Mutating a nanobody against an archaeal DUF433 domain-containing protein

Target, the DUF433 protein or one domain of it: MVELNEGLFIVKTKGIVGGVARIKGSRVRVSDIAVDYDYHGLSPEEIAEQYPTISASDVHAALSYYRENPGKIREEIKERENAFKER

Starting nanobody: ELQLVESGGGLVQAGGSLTVSCAASGDISGDASMGWSRQAPGKERELVAEITVGGRTYYADTVKGRFTISRDNAKNTLYLQMNSLKPEDTAMYYCAALTTSKGKFFAHWGQGTQVTVSG

The two are predicted to dock like this:
């Protein structure tokens, strides 16, 4: 399994959650953090409380990745939401 | 291929409770976000609840505090516990799984189970 390093704490791995950007060592996607921050209005500290396996440092790293890749992450969020609405 | 079959719908009185279930063929724990959507006659389909691959749950404002989504990976089954039901909750409830391949999302849908709330 090849792991593509997208930063110190953010990775993409073929075969893990479809290869999308995630917090290293977890199945928590950058897009999950982005949803909690932008769409639910949670602070980074409140976000960290939702995920027992990640730290506030991990949350900040995911938000930094999101700020550098906003189009890719927003597209991922939109595709996820639309898939649950379409039938 | 992932197939989804809902069950547990029916007629309940307002204020009552009901659990709907979704049996999945295939692994739903590792790569799929799961959710419930509903569609009432004459209305657009609404996402009711989602459980992500990481275990985070989200709810529509209209059901928050009354509905609980959960999944049992050993049984490949998704549940929606519905409490304090209102006539406005009357709808066809659809189970959905969202798998990811090569950065794209693929939706899989069940046939639906009818929930009717009288009173």
């Amino acid at each position: 399994m090849v792991e593509l390093n997208e930063g110190l704490f953010i990775v993409k791995t073929k075969g893990i959650v479809g290869g999308v950007a995630r917090i290293k060592g977890s199945r928590v996607r950058v897009s999950d953090i982005a949803v909690d921050y932008d769409y639910h209005g949670l602070s980074p500290e409140e976000i960290a409380e939702q995920y027992p396996t990640i730290s506030a440092s991990d949350v900040h790293a995911a938000l930094s990745y999101y700020r550098e890749n906003p189009g890719k992450i927003r597209e991922e969020i939109k595709e996820r939401e639309n898939a649950f609405k379409e039938r | 291929e992932l197939q989804l079959v809902e069950s547990g719908g029916g007629l309940v009185q307002a204020g009552g409770s009901l659990t709907v279930s979704c049996a999945a063929s295939g692994d739903i724990s590792g790569d799929a976000s799961m959710g419930w959507s509903r569609q009432a006659p004459g209305k657009e389909r609404e996402l009711v609840a989602e459980i992500t691959v990481g275990g985070r749950t989200y709810y529509a404002d209209t059901v928050k505090g009354r509905f609980t989504i959960s999944r049992d990976n050993a049984k490949n089954t998704l549940y929606l516990q519905m409490n304090s039901l209102k006539p406005e909750d009357t709808a066809m409830y659809y189970c959905a799984a969202l798998t990811t391949s090569k950065g794209k999302f693929f939706a899989h849908w069940g046939q639906g189970t009818q929930v009717t709330v009288s009173g």

The site combined a loop patch at target V17, G18 and V20, a basic stretch at R27 and R29, a region around D36, Q50 and Y51, and a helix bearing E76, E79, R80, A83 and F84. The nanobody used all three CDRs and part of its framework, with its L47, A96, L98 and W109 gathered around target F84. Residues are numbered sequentially along each chain, not by an antibody scheme. All structures here were modeled, and every binding outcome is a prediction drawn from them, not a measurement. Each round mutated the best nanobody so far, called the reference.

Round 1 made E50G+G103Y. Binder E50, in CDR2, had formed a salt bridge with target R80 and rested against F84, while G103, in CDR3, shared a backbone hydrogen bond with target G18. Predicted binding was much weaker. The variant could not be placed reliably on the target. Losing the charge or crowding the loop could each explain this.

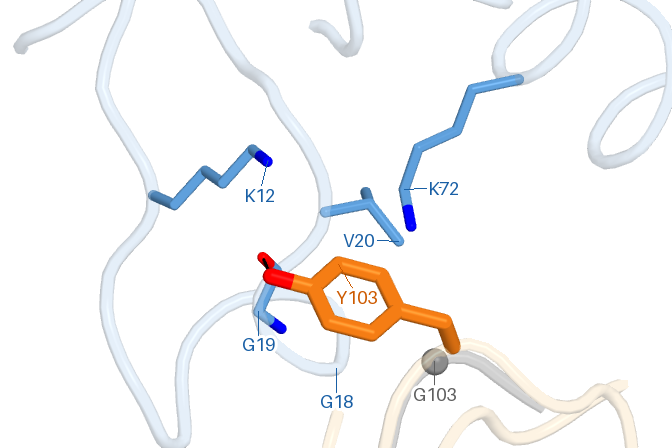
G103Y near target G18, G19 and V20, with the old side chain gray, the new one orange and target residues blue. Only one of the repeated predictions is pictured each time, with dashes for its possible hydrogen bonds; the text follows the consensus of the predictions, so the two can differ.

Round 2 tried E50D, shortening the binder acid that met target R80 and F84. It was predicted to fall far short of the reference, and gave no dependable pose. Since the charge was unchanged, the reach of glutamate probably mattered.

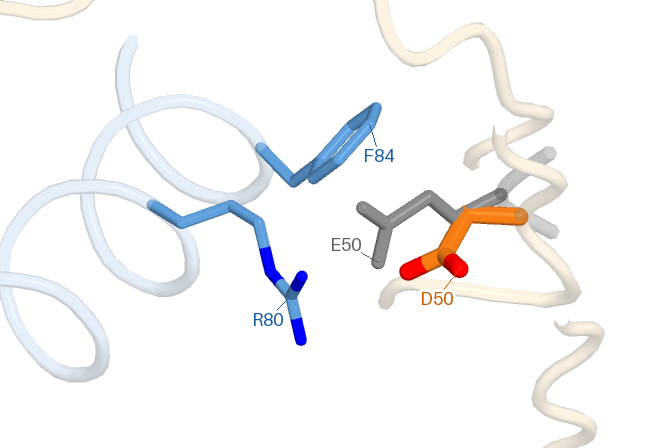
E50D beside target R80 and F84.

Round 3 introduced L98Y where the CDR3 leucine lay against target R80, A83 and F84. The mutation was predicted to reduce affinity sharply. The binding geometry was uncertain, but a larger ring with a polar tip may have fitted poorly against the helix.

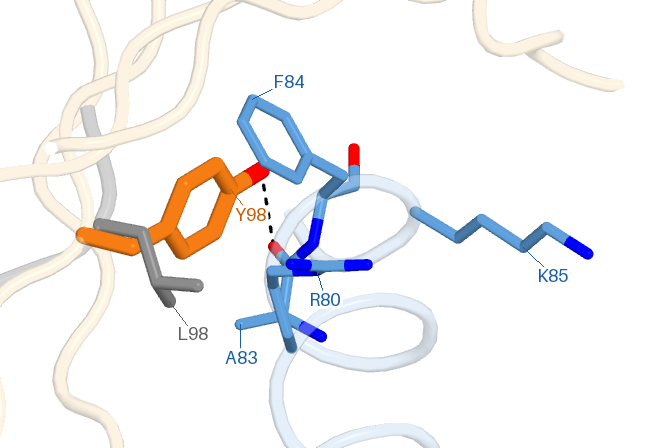
L98Y with target R80, A83, F84 and K85.

Round 4 made D31V+A107Y. Binder D31, in CDR1, had paired with target R27, and A107, in CDR3, had touched target A83. With both made, the modeled interaction was severely undermined. No trustworthy pose emerged to distinguish a lost salt bridge from excess bulk at the helix.

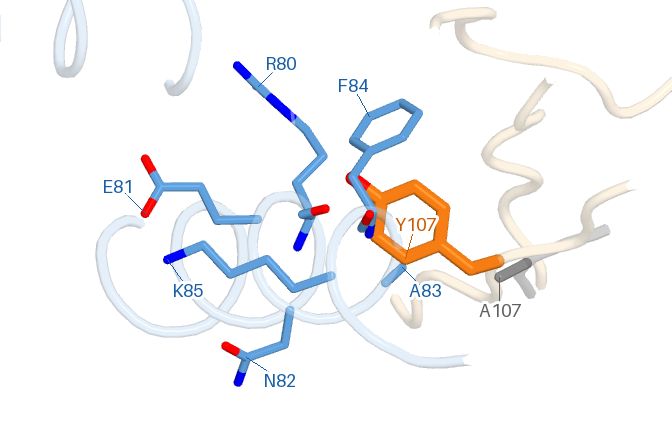
A107Y, laid onto the earlier design's pose, near target R80 through K85.

Round 5 tested S33I+T100P. Binder S33, in CDR1, had only grazed target R29 and F84, while T100, in CDR3, sat against target V17 and G18. This binder was predicted to underperform the reference by a wide margin, and its placement was unresolved. Isoleucine may have crowded the interface, or proline may have distorted CDR3.

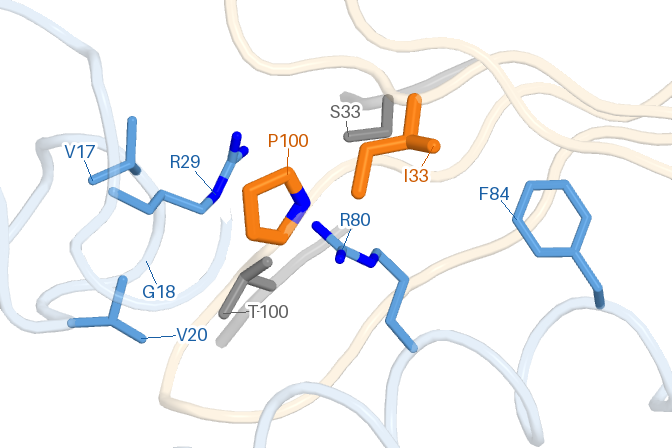
S33I+T100P among target V17, G18, V20, R29, R80 and F84.

Round 6 made G30E at a CDR1 glycine whose backbone hydrogen-bonded to target R27. Predicted binding came out about equal to the reference, and the mutation was not kept. The glutamate leaned on R27 without forming a salt bridge, apparently trading one modest contact for another.

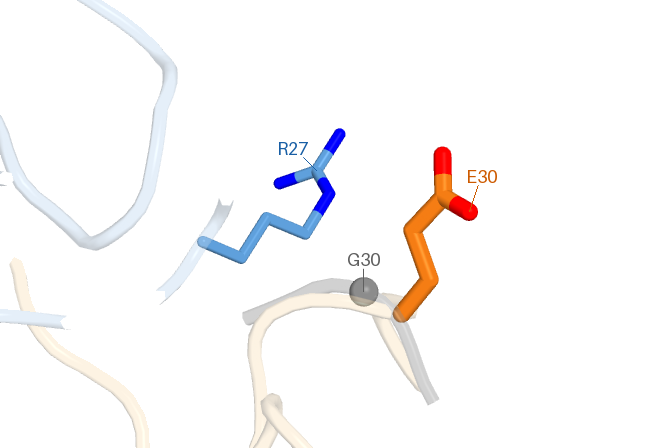
G30E beside target R27.

Round 7 combined S33W+M34V in CDR1, where S33 had lightly touched target R29 and both residues had brushed target F84. Computed binding was far weaker, with no reliable pose. Tryptophan may have been too large, though residue 34 usually faces a nanobody's core and changing it could have shifted the loop.

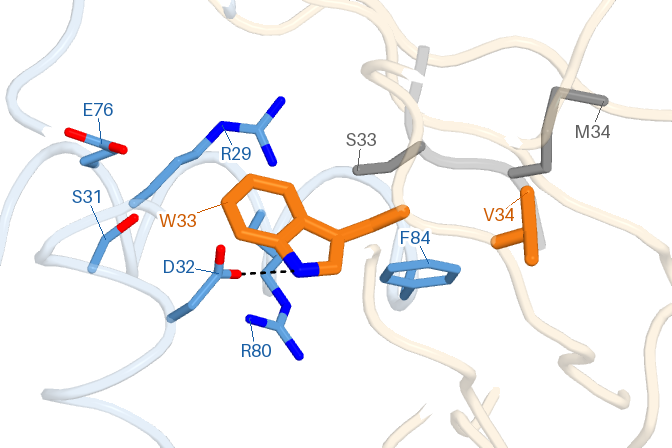
S33W+M34V near target R29, S31, D32, E76, R80 and F84.

Round 8 made G54V at a CDR2 glycine in marginal contact with target R27. It outperformed the reference in the prediction and was carried forward. Valine settled against target R27, V28 and Y51, although binder V53 lost contact with target V17. A compact hydrophobic side chain probably filled space that glycine had left empty.

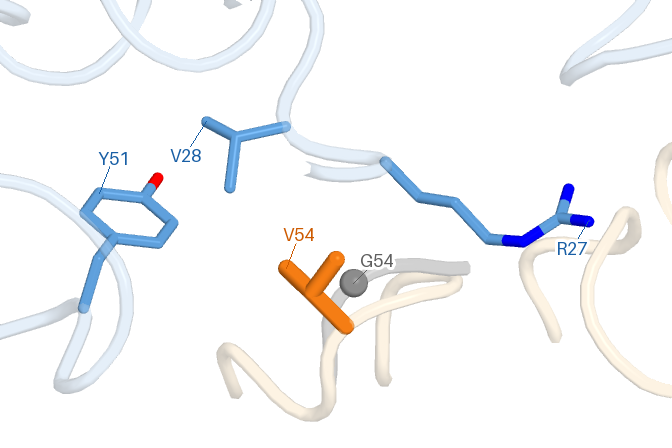
G54V with target R27, V28 and Y51.

Round 9 tried D31V alone. In the new reference, binder D31 formed a salt bridge with target R27, touched V17 and hydrogen-bonded to its backbone. The mutation was predicted to reduce affinity. Valine held no lasting target contact, and a new salt bridge between binder K104 and target E79 apparently did not make up for the loss.

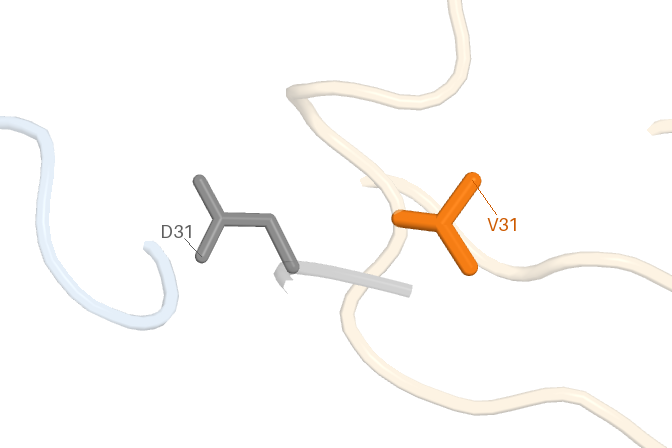
D31V, with the old binder laid onto the new pose and no target residue close enough to draw.

Round 10 made G30S+R56V. Binder G30 now only skimmed target R27, while R56, in CDR2, formed a salt bridge with target D36 and lay along Q50 and Y51. The modeled interaction was greatly weakened. Serine remained as peripheral as glycine, and valine kept the Q50 and Y51 contacts without the salt bridge. Binder S33 also lost a hydrogen bond to target R29, and binder A107 left target A83. The missing charge pair was the likeliest cause, though it was not isolated.

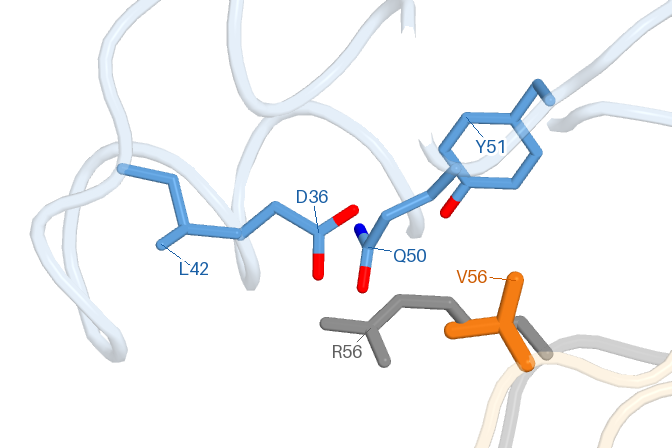
R56V with target D36, L42, Q50 and Y51.

Round 11 tested S33D+F105Y. Binder S33 had hydrogen-bonded to target R29, and F105, in CDR3, had lain across target E76, E79 and R80. This binder was predicted to outbind the reference and replaced it. Aspartate formed salt bridges with target R29 and R80 and touched F84. Tyrosine kept the ring's contacts and added hydrogen bonds to target R29 and E76. Elsewhere, binder T100 exchanged its packing against target G18 for a hydrogen bond to that backbone, and binder V53 left target R27. Both mutations plausibly suited this charged patch, but their shares could not be separated.

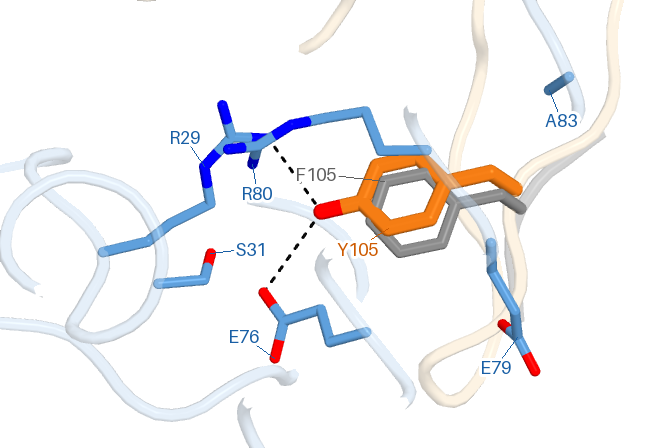
F105Y among target R29, S31, E76, E79, R80 and A83.

Round 12 made S101T at a CDR3 serine that scarcely reached target G18. Predicted binding came out level with the reference, which was retained. Threonine found no stable contact, suggesting a peripheral position. Binder R56 lost a hydrogen bond to target Q50, and binder Y105 its contact with target E79, at no evident cost.

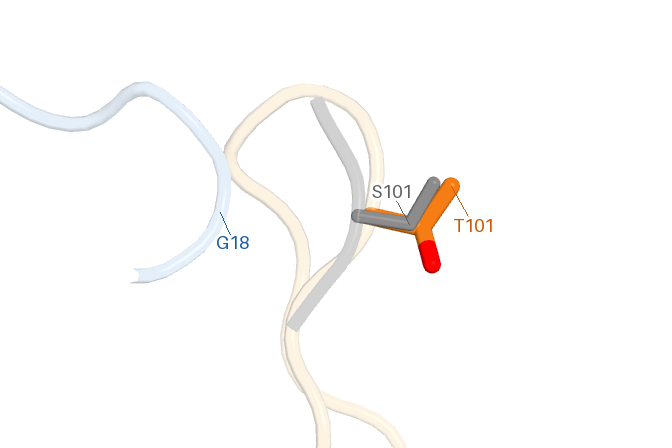
S101T near target G18.

Round 13 combined V53L+T100L. Binder V53, in CDR2, was by then touching target V17 again, and T100 was hydrogen-bonded to the backbone of target G18. Predicted binding was stronger, and the pair entered the reference. L53 contacted target V17 and R29, while L100 covered target V17, G18 and V20. Broader nonpolar contact from the pair probably outweighed the loss of the threonine's hydrogen bond and of the one from binder D31 to target V17.

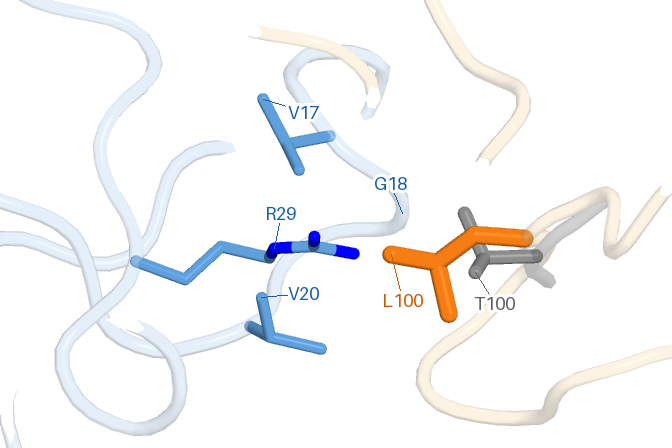
T100L with target V17, G18, V20 and R29.

Round 14 made D33Q+L53W. Binder D33 had bridged target R29 and R80, and L53 had rested on target V17 and R29. The variant stood far below the reference in predicted binding. Glutamine hydrogen-bonded to target R29 and touched R80 and F84, while tryptophan moved to target R27. Binder E50 lost its salt bridge to target R80, and framework S37 its hydrogen bond to the target F84 backbone. Lost charge, added bulk or both may have unsettled the wider interface.

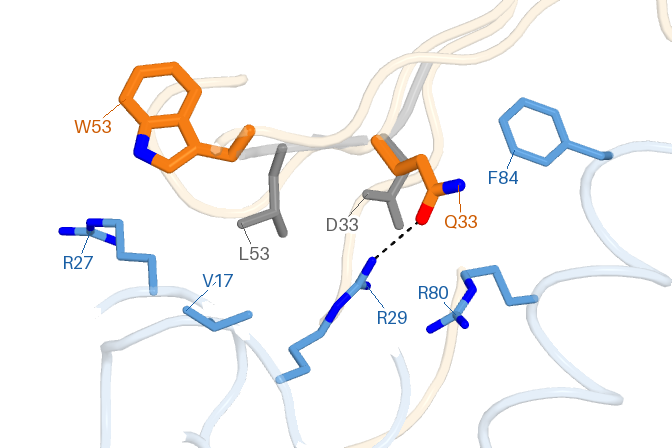
D33Q+L53W among target V17, R27, R29, R80 and F84.

Round 15 tried M34L+K102D, at binder residues that only brushed target F84 and G18, respectively. The pair was predicted to preserve affinity and was not adopted. Both contacts stayed faint, which may explain why even a charge reversal made little difference.

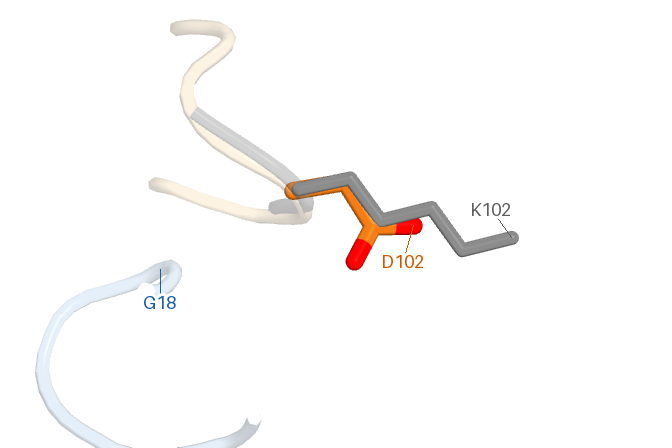
K102D near target G18.

Round 16 made D33W, replacing the binder acid paired with target R29 and R80. The computed interaction was heavily undermined, and no credible pose remained. A bulky, neutral ring probably could neither fit between the arginines nor balance their charge.

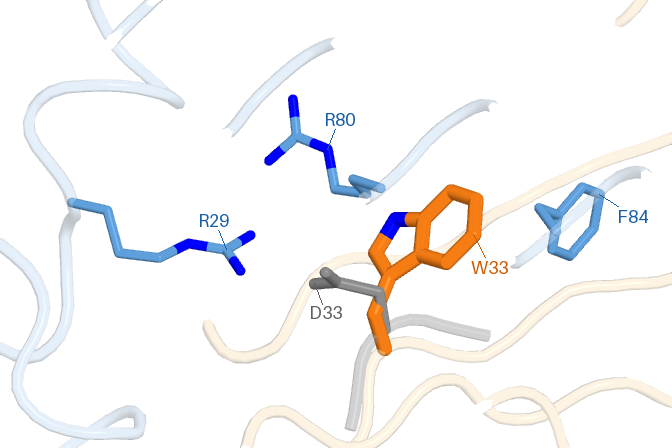
D33W with target R29, R80 and F84.

Round 17 tested L98F at the binder leucine lying against target R80, A83 and F84. This binder was predicted to underperform the reference. Phenylalanine kept the A83 and F84 contacts but lost R80. Together with the earlier tyrosine result, this suggested that a flat ring suited the spot less well than leucine, even without a hydroxyl.

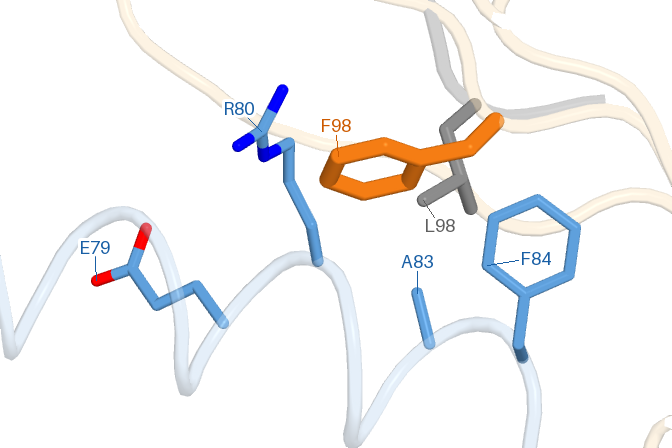
L98F with target E79, R80, A83 and F84.

The best design was the one from round 13, carrying S33D+V53L+G54V+T100L+F105Y. Its interface was modeled with confidence, and its predicted binding was far better than that of the starting nanobody.

Final nanobody: ELQLVESGGGLVQAGGSLTVSCAASGDISGDADMGWSRQAPGKERELVAEITLVGRTYYADTVKGRFTISRDNAKNTLYLQMNSLKPEDTAMYYCAALTLSKGKYFAHWGQGTQVTVSG

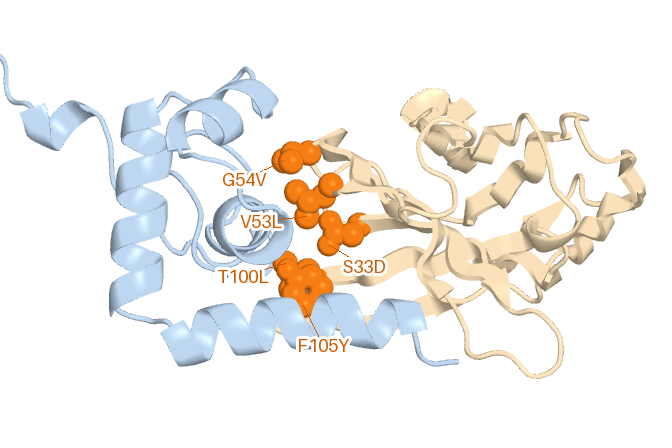
The whole final complex, with the target pale blue, the binder pale orange and side chains that differ from the start as orange spheres.

The predictions favored a binder that met this target's charges with side chains of suitable length: D31 for target R27, D33 for target R29 and R80, glutamate rather than aspartate at 50 for target R80, and R56 for target D36. They also favored moderate hydrophobic side chains, with V54 against target V28 and Y51, the L53 and L100 pair over the target V17 loop, and L98 on the helix. Binder Y105 offered both a ring and a hydrogen-bonding tip, although it was tested only together with D33. Binder S37, L47, A96 and W109 around target F84, and binder Y58 at target D36, also formed part of the interface but were never varied.

The predictions disfavored removing those charges, placing an aromatic ring at binder position 98, or putting tryptophan at 33. Tryptophan at 53, proline at 100 and tyrosine at 103 or 107 appeared only in pairs that fared poorly, so they remain suspect without being individually implicated. G30E, S101T and M34L+K102D offered no predicted gain.